# Editing a nanobody against ribosome hibernation promoting factor

Target, ribosome hibernation promoting factor from Planctomycetota: MRVDVVGFKLEVTDAIRAHAETKAGKLPKFFDGTQQVTFRLTALGPGHGGFEVEVVVDVEKHDDFVAKATGDDLYLTIDSAVHKVTRQLTTFKEKLKQSGHHPR

Starting nanobody, numbered sequentially along the chain: QVQLVESGGGLVQAGGSLRLSCAASGYTESIIQMGWFRQAPGKEREGVAAMLWSGTVILYADSVKGRFTISRDKGKNTVYLQMDSLKPEDTATYYCAATVLRGRGGYTTQWGQGTQVTVSS

Here is the predicted structure of the unmutated complex.
């Protein structure tokens, strides 16, 4: 599983990258078809002054899962975006089980 | 902990100029970027200009491009907003904000108290 961290109007430090990689590392536990995770980190968003985090999860044989979060604390905002995408993955996995269309 | 203090606001006629200053104190080594926001009565707060602590400008609002300039003095931990060709629409409380690294919890946004800019027609 590959993890990319991209900053927009924000320098991505080693500490930020490590935090994002740690949180992304949990995603295969919820859906083992996870191939790549991309974080897009934006600071000083229009009208708010905080952070926006977008998480894109590339899953084998499926369209990407995307979630966004905003907040004044970057690490908590990363955590929130990961939580949102985790719920999407869990919901998708449950739908596949109910339909008999078992994922990989 | 970082404290931000804005200054340089006031009353000015349309077409005039003002220079806002934002002085940072405390653990200023934790600052990674600073910017200016404004809020007029009855309106939402909006971003005006921002820059990385390294010196790179990362934001100008479309409404201020060509009229406002953000800069900093590395030796004084101070960020400036030069406001030229001011319009009545620029009337607002102007806030300084900083993105600050806090321990192992990541970055947070710190805010100043604000300085009033009033542009008369």
């Amino acid at each position: 599983m590959r993890v990319d961290v991209v900053g927009f109007k924000l320098e991505v430090t080693d500490a930020i990258r490590a935090h994002a990689e740690t949180k992304a590392g949990k995603l295969p536990k919820f859906f083992d078809g996870t191939q790549q995770v991309t974080f897009r980190l934006t600071a000083l968003g229009p009208g708010h002054g905080g952070f926006e985090v977008e998480v894109v999860v590339d899953v084998e044989k499926h369209d990407d899962f995307v979630a966004k979060a905003t907040g004044d604390d970057l690490y908590l905002t990363i955590d929130s975006a990961v939580h949102k995408v985790t719920r999407q993955l869990t919901t998708f996995k449950e739908k596949l089980k109910q339909s008999g269309h078992h994922p990989r | 902990q970082v404290q931000l203090v804005e200054s340089g606001g006031g009353l000015v006629q349309a077409g005039g100029s003002l220079r806002l200053s934002c002085a940072a104190s405390g653990y200023t080594e934790s600052i990674i970027q600073m910017g200016w926001f404004r809020q007029a009565p009855g309106k939402e707060r909006e971003g005006v200009a921002a820059m990385l602590w390294s010196g790179t400008v990362i934001l100008y609002a479309d409404s201020v491009k060509g009229r406002f300039t953000i800069s900093r003095d590395k030796g004084k931990n101070t960020v400036y907003l030069q406001m030229d060709s001011l319009k009545p629409e620029d009337t607002a409380t102007y806030y300084c904000a900083a993105t600050v690294l806090r321990g192992r919890g990541g970055y947070t946004t710190q805010w100043g108290q604000g300085t009033q800019v009033t542009v008369s027609s």

Every structure and binding outcome here is a computed prediction, not a measurement.

## Variant 1

What does Gln33Asp + Thr109His do in the binder's CDR1 and CDR3 loops?

Result: The pair is predicted to diminish binding. Neither this variant nor the starting design docks convincingly, so contacts cannot explain the difference. The starting design remains the current lead.

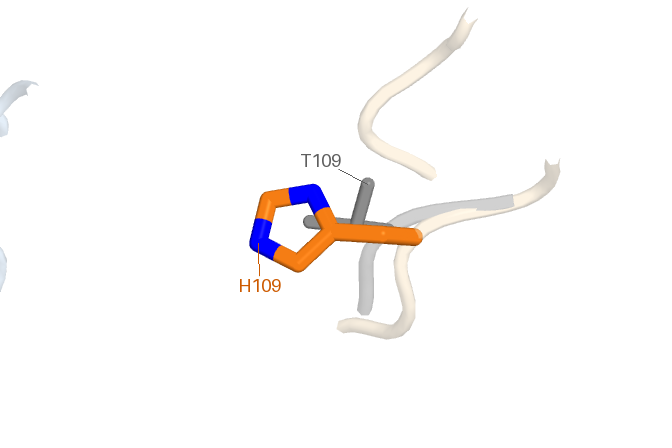
Thr109His, with the old binder overlaid on the new pose and no target residue near enough to draw; close-ups show old side chains gray, new ones orange and target residues blue. Here and below, any dashes link polar atoms that lie close in one sampled model; the text follows the consensus of the predictions, so the two can differ.

## Variant 2

How does Tyr107Asp + Thr108Ser in CDR3 fare?

Result: It is predicted to destabilize the complex. An aromatic ring gives way to a small acid, but there is no reliable interface in which to interpret the change.

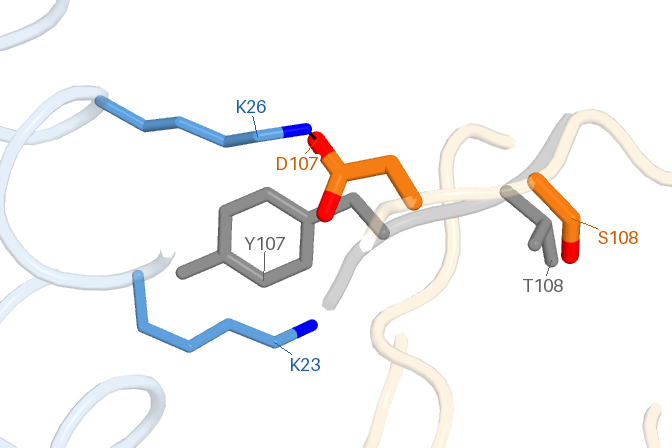
Tyr107Asp + Thr108Ser near target Lys23 and Lys26, with the old binder overlaid.

## Variant 3

What follows from Ser54Thr + Tyr107Gln + Thr108Trp, spanning CDR2 and CDR3?

Result: These edits are predicted to diminish binding. Aromatic bulk moves one position along CDR3, and the binder's placement stays uncertain.

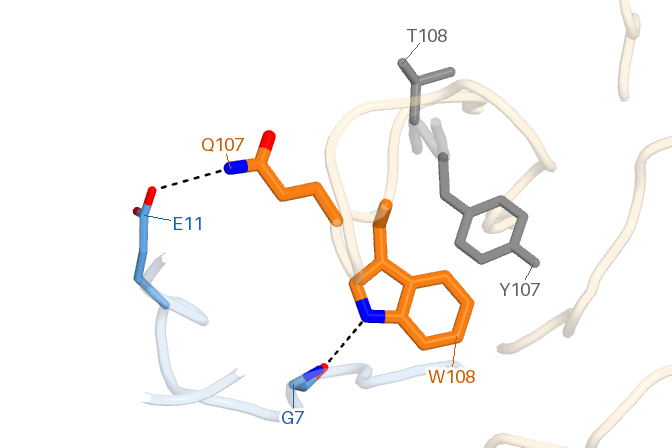
Tyr107Gln + Thr108Trp near target Gly7 and Glu11, with the old binder overlaid.

## Variant 4

How does Gln33Phe + Gly106Asp affect the complex?

Result: Adding a ring to CDR1 and an acid to CDR3 is predicted to destabilize it. No dependable pose shows why.

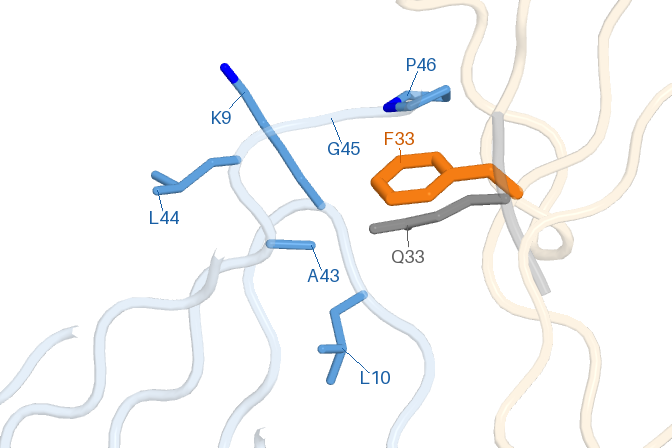
Gln33Phe with target Lys9, Leu10, Ala43 and Leu44.

## Variant 5

What happens with Ile58Thr + Leu59Met + Tyr107Arg, in CDR2 and CDR3?

Result: Binding is predicted to diminish. The binder still has no clear site, and the three effects cannot be separated.

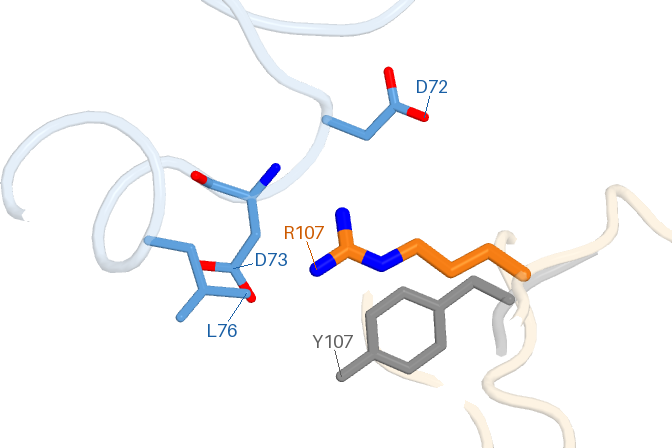
Tyr107Arg near target Asp72, Asp73 and Leu76, with the old binder overlaid.

## Variant 6

What does Tyr107Arg + Thr108Pro do?

Result: The pair is predicted to destabilize the complex, so the starting design stays the current lead. CDR3 gains a positive charge and a backbone constraint, but its position on the target remains unresolved.

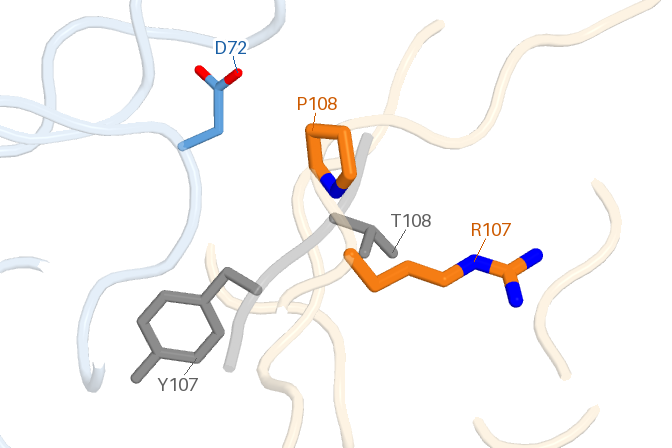
Tyr107Arg + Thr108Pro near target Asp72, with the old binder overlaid.

## Variant 7

How does Gly55Asp + Thr99Ile + Thr108Lys, in CDR2 and CDR3, fare?

Result: It is predicted to boost binding and becomes the current lead. A credible pose now appears, with binder Ile99 against target Ala43, Leu44 and Phe51, and binder Lys108 against target Asp73. Asp55 in CDR2 makes no consistent contact.

Isoleucine plausibly suits this nonpolar patch better than threonine, while lysine complements an acidic loop. No single edit can take the credit.

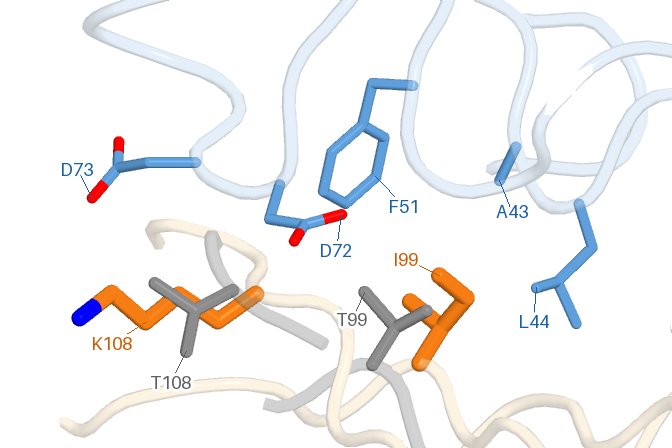
Thr99Ile + Thr108Lys with target Ala43, Leu44, Phe51, Asp72 and Asp73.

## Variant 8

What is the effect of Ile99Leu + Gly105Leu + Thr109Ser, all in CDR3?

Result: Binding is predicted to diminish sharply. In the current lead, Ile99 meets the nonpolar patch, Thr109 lies against target Gly50 and Asp72, and Gly105 grazes target Thr13, Ala15, Ile16 and Tyr75. The variant has no reliable pose. Leucine may not fit where glycine sits, though the other edits could contribute.

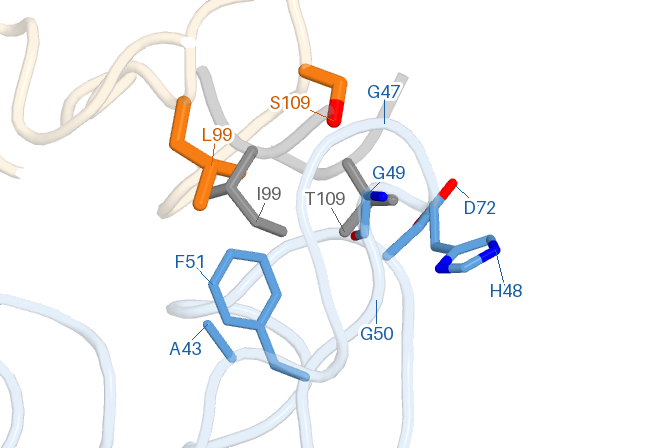
Ile99Leu + Thr109Ser with target Ala43, Gly50, Phe51 and Asp72.

## Variant 9

What happens with Arg104Asp + Thr109Trp in CDR3?

Result: The pair is predicted to stabilize the complex greatly, and both edits carry forward. Binder Arg104 only brushes target Ala15 and Tyr75, whereas Asp104 rests against Tyr75 and hydrogen-bonds to it through the binder's backbone.

Binder Trp109 keeps threonine's contacts, including a backbone-to-backbone hydrogen bond with target Asp72. It also reaches target Phe51 and hydrogen-bonds to the backbone of target Gly50. Together these gains appear to outweigh the contacts lost between binder Ile58 and target Lys9, and between binder Ile99 and target Ala43 and Leu44.

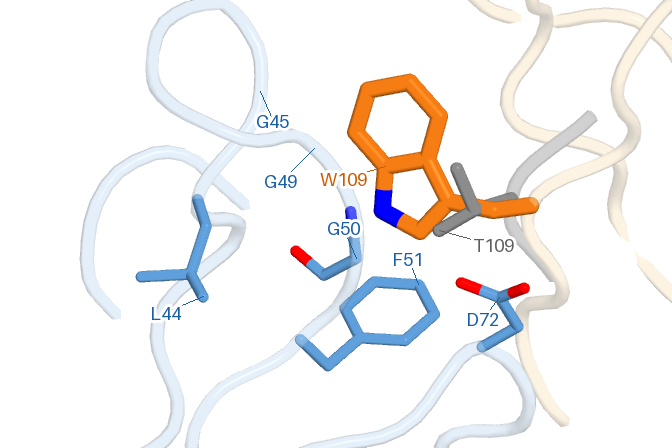
Thr109Trp with target Leu44, Gly50, Phe51 and Asp72.

## Variant 10

How does Ala50Gly + Ile99Arg affect the complex?

Result: It is predicted to destabilize it severely. In the current lead, Ala50 in CDR2 has no lasting target contact, while Ile99 touches target Phe51. Docking becomes uncertain after the edits, perhaps because a long, charged arginine fits this nonpolar spot poorly. Glycine may also loosen CDR2.

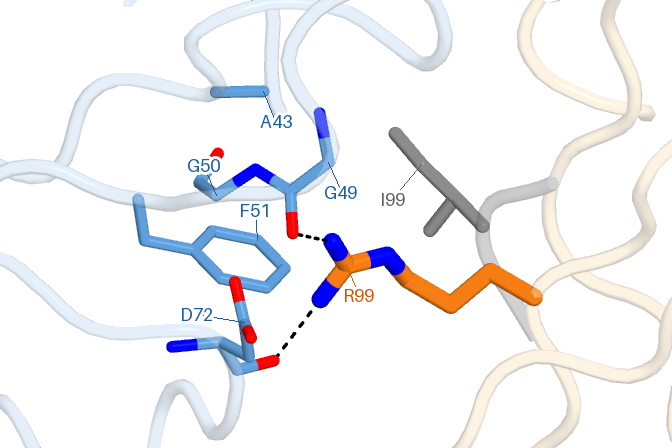
Ile99Arg with target Ala43, Gly50, Phe51 and Asp72.

## Variant 11

What does Gly105Ser + Tyr107Phe do in CDR3?

Result: These edits are predicted to diminish binding greatly, and no convincing pose remains. In the current lead, Tyr107 nestles among target Leu10, Ile16, Phe51 and Leu74 and hydrogen-bonds to the backbone of target Glu11. Phenylalanine lacks the hydroxyl for that bond, and serine may crowd the surface beside binder position 105. Either could be responsible.

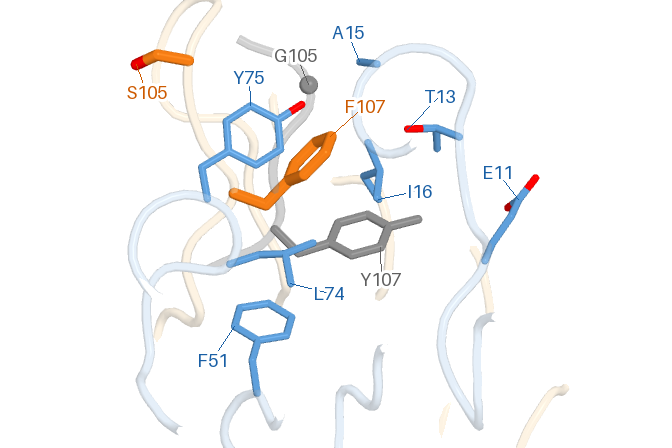
Gly105Ser + Tyr107Phe with target Glu11, Thr13, Ile16, Phe51, Leu74 and Tyr75.

## Variant 12

What follows from Asp104Ser + Tyr107Leu + Trp109Phe in CDR3?

Result: The combination is predicted to destabilize the complex. Binder Leu107 and Phe109 retain their predecessors' packing partners and backbone bonds, but lose the side-chain hydrogen bonds to target Glu11 and Gly50. Binder Ser104 only skims target Tyr75. New contacts from binder Phe109 to target Leu44 and from binder Gly105 to target Tyr75 apparently do not compensate.

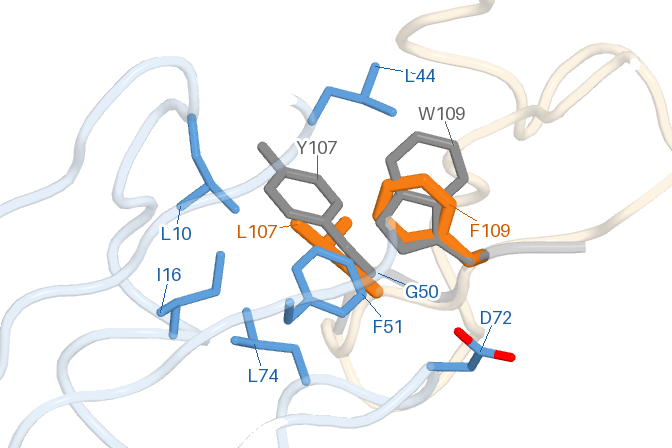
Tyr107Leu + Trp109Phe with target Leu10, Ile16, Leu44, Gly50, Phe51, Asp72 and Leu74.

## Variant 13

How does Leu59Val + Asp104Ala, in CDR2 and CDR3, fare?

Result: Binding is predicted to diminish steeply. Binder position 59 has no consistent contact before or after. Binder Ala104 keeps the backbone hydrogen bond to target Tyr75 but loses the packing, and the salt bridge from binder Arg102 to target Asp73 disappears. Aspartate may help organize this stretch of CDR3, although an indirect effect of valine is possible.

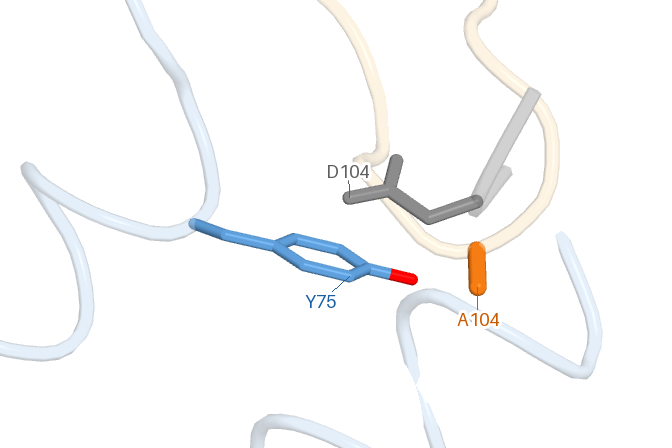
Asp104Ala with target Tyr75.

## Variant 14

What is the effect of Gly105Trp + Tyr107Leu in CDR3?

Result: The pair is predicted to destabilize the complex strongly. The pose that seats binder Tyr107 among nonpolar target residues gives way to an uncertain one. Since Leu107 still docks in variant 12, bulky tryptophan in place of glycine is the likelier cause.

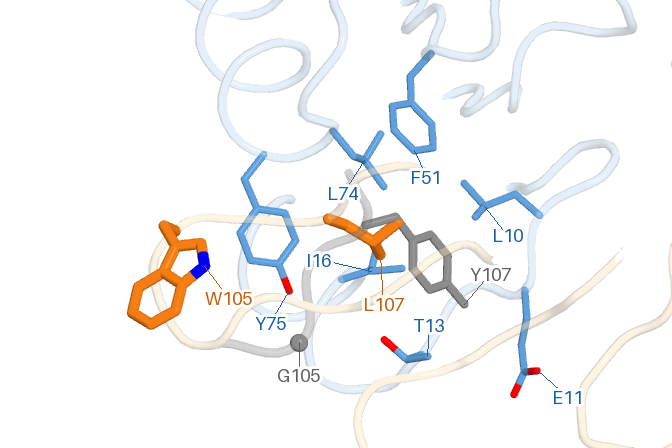
Gly105Trp + Tyr107Leu with target Leu10, Thr13, Ile16, Phe51, Leu74 and Tyr75.

## Variant 15

What happens with Leu59Trp + Arg102Lys, in CDR2 and CDR3?

Result: Predicted binding is essentially unchanged, and the current lead stays. Binder Lys102 preserves arginine's salt bridge with target Asp73, suggesting that either positive side chain serves. Binder Trp59 reaches target Lys9 and Leu44, where leucine makes no steady contact, yet the variant gains nothing overall.

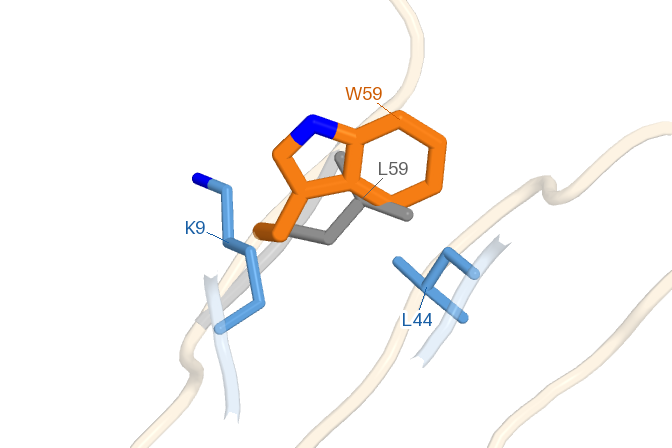
Leu59Trp near target Lys9 and Leu44, with the old binder overlaid.

## Variant 16

What does Val57Ser + Ile58Thr do in CDR2?

Result: It is predicted to boost binding and becomes the current lead. Neither old residue holds a steady target contact. Now binder Thr58 hydrogen-bonds through its backbone to target Lys9, which Ser57 lightly touches. Binder Gln33 and Leu52 also engage that lysine.

Meanwhile, binder Phe37 shifts from target His48 to Gly50, and hydrogen bonds from binder Trp109 to target Gly50 and binder Trp111 to target Asp72 are lost. The more polar pair may help CDR2 settle beside the charged lysine.

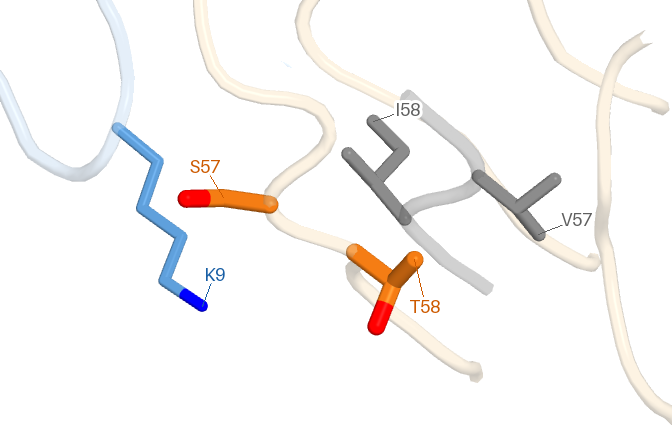
Val57Ser + Ile58Thr with target Lys9.

## Variant 17

How does Ile99Val + Gly106Tyr in CDR3 affect binding?

Result: The pair is predicted to diminish it greatly. Binder Val99 still meets target Phe51. Where binder Gly106 only grazes target Tyr75, Tyr106 lies against target Ala15, Ile16, His19 and Tyr75 and hydrogen-bonds to the Ala15 backbone. However, binder Asp104 loses its hold on target Tyr75, and binder Thr58 its bond to target Lys9. The new ring may win its contacts by displacing more useful ones.

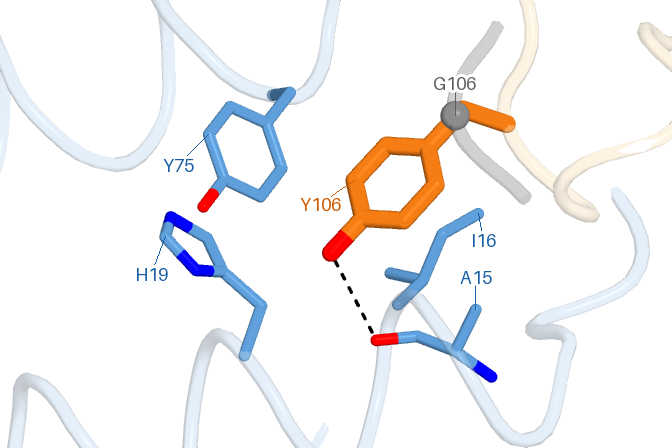
Gly106Tyr with target Ala15, Ile16, His19 and Tyr75.

## What this target wants from a binder

The best design is variant 16, predicted to bind far better than the start. It carries Gly55Asp + Val57Ser + Ile58Thr + Thr99Ile + Arg104Asp + Thr108Lys + Thr109Trp.

Final sequence: QVQLVESGGGLVQAGGSLRLSCAASGYTESIIQMGWFRQAPGKEREGVAAMLWSDTSTLYADSVKGRFTISRDKGKNTVYLQMDSLKPEDTATYYCAAIVLRGDGGYKWQWGQGTQVTVSS

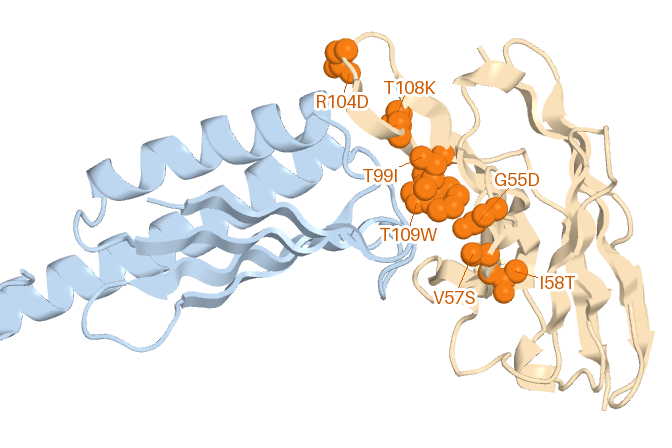
The whole final complex, with the target pale blue, the binder pale orange and side chains that differ from the start as orange spheres.

The predictions favor an interface carried by CDR3, with binder Ile99, Tyr107 and Trp109 gathered around target Phe51. Position 99 appears to suit isoleucine, while 107 and 109 suit aromatic side chains that also donate hydrogen bonds, in the final design to the backbones of target Glu11 and Ala43.

Around this core, they favor positive charges at binder 102 and 108, paired with target Asp73 and Asp72, and aspartate at binder 104 against target Tyr75. In CDR2, small polar residues at 57 and 58 suit the approach to target Lys9, and binder Leu59 ends up against target Phe8, Lys9 and Leu44.

The predictions discourage enlarging binder Gly105 or Gly106, putting arginine at 99, trimming Asp104 or removing the hydroxyl of Tyr107. Because every variant combines edits, each of these preferences is an inference.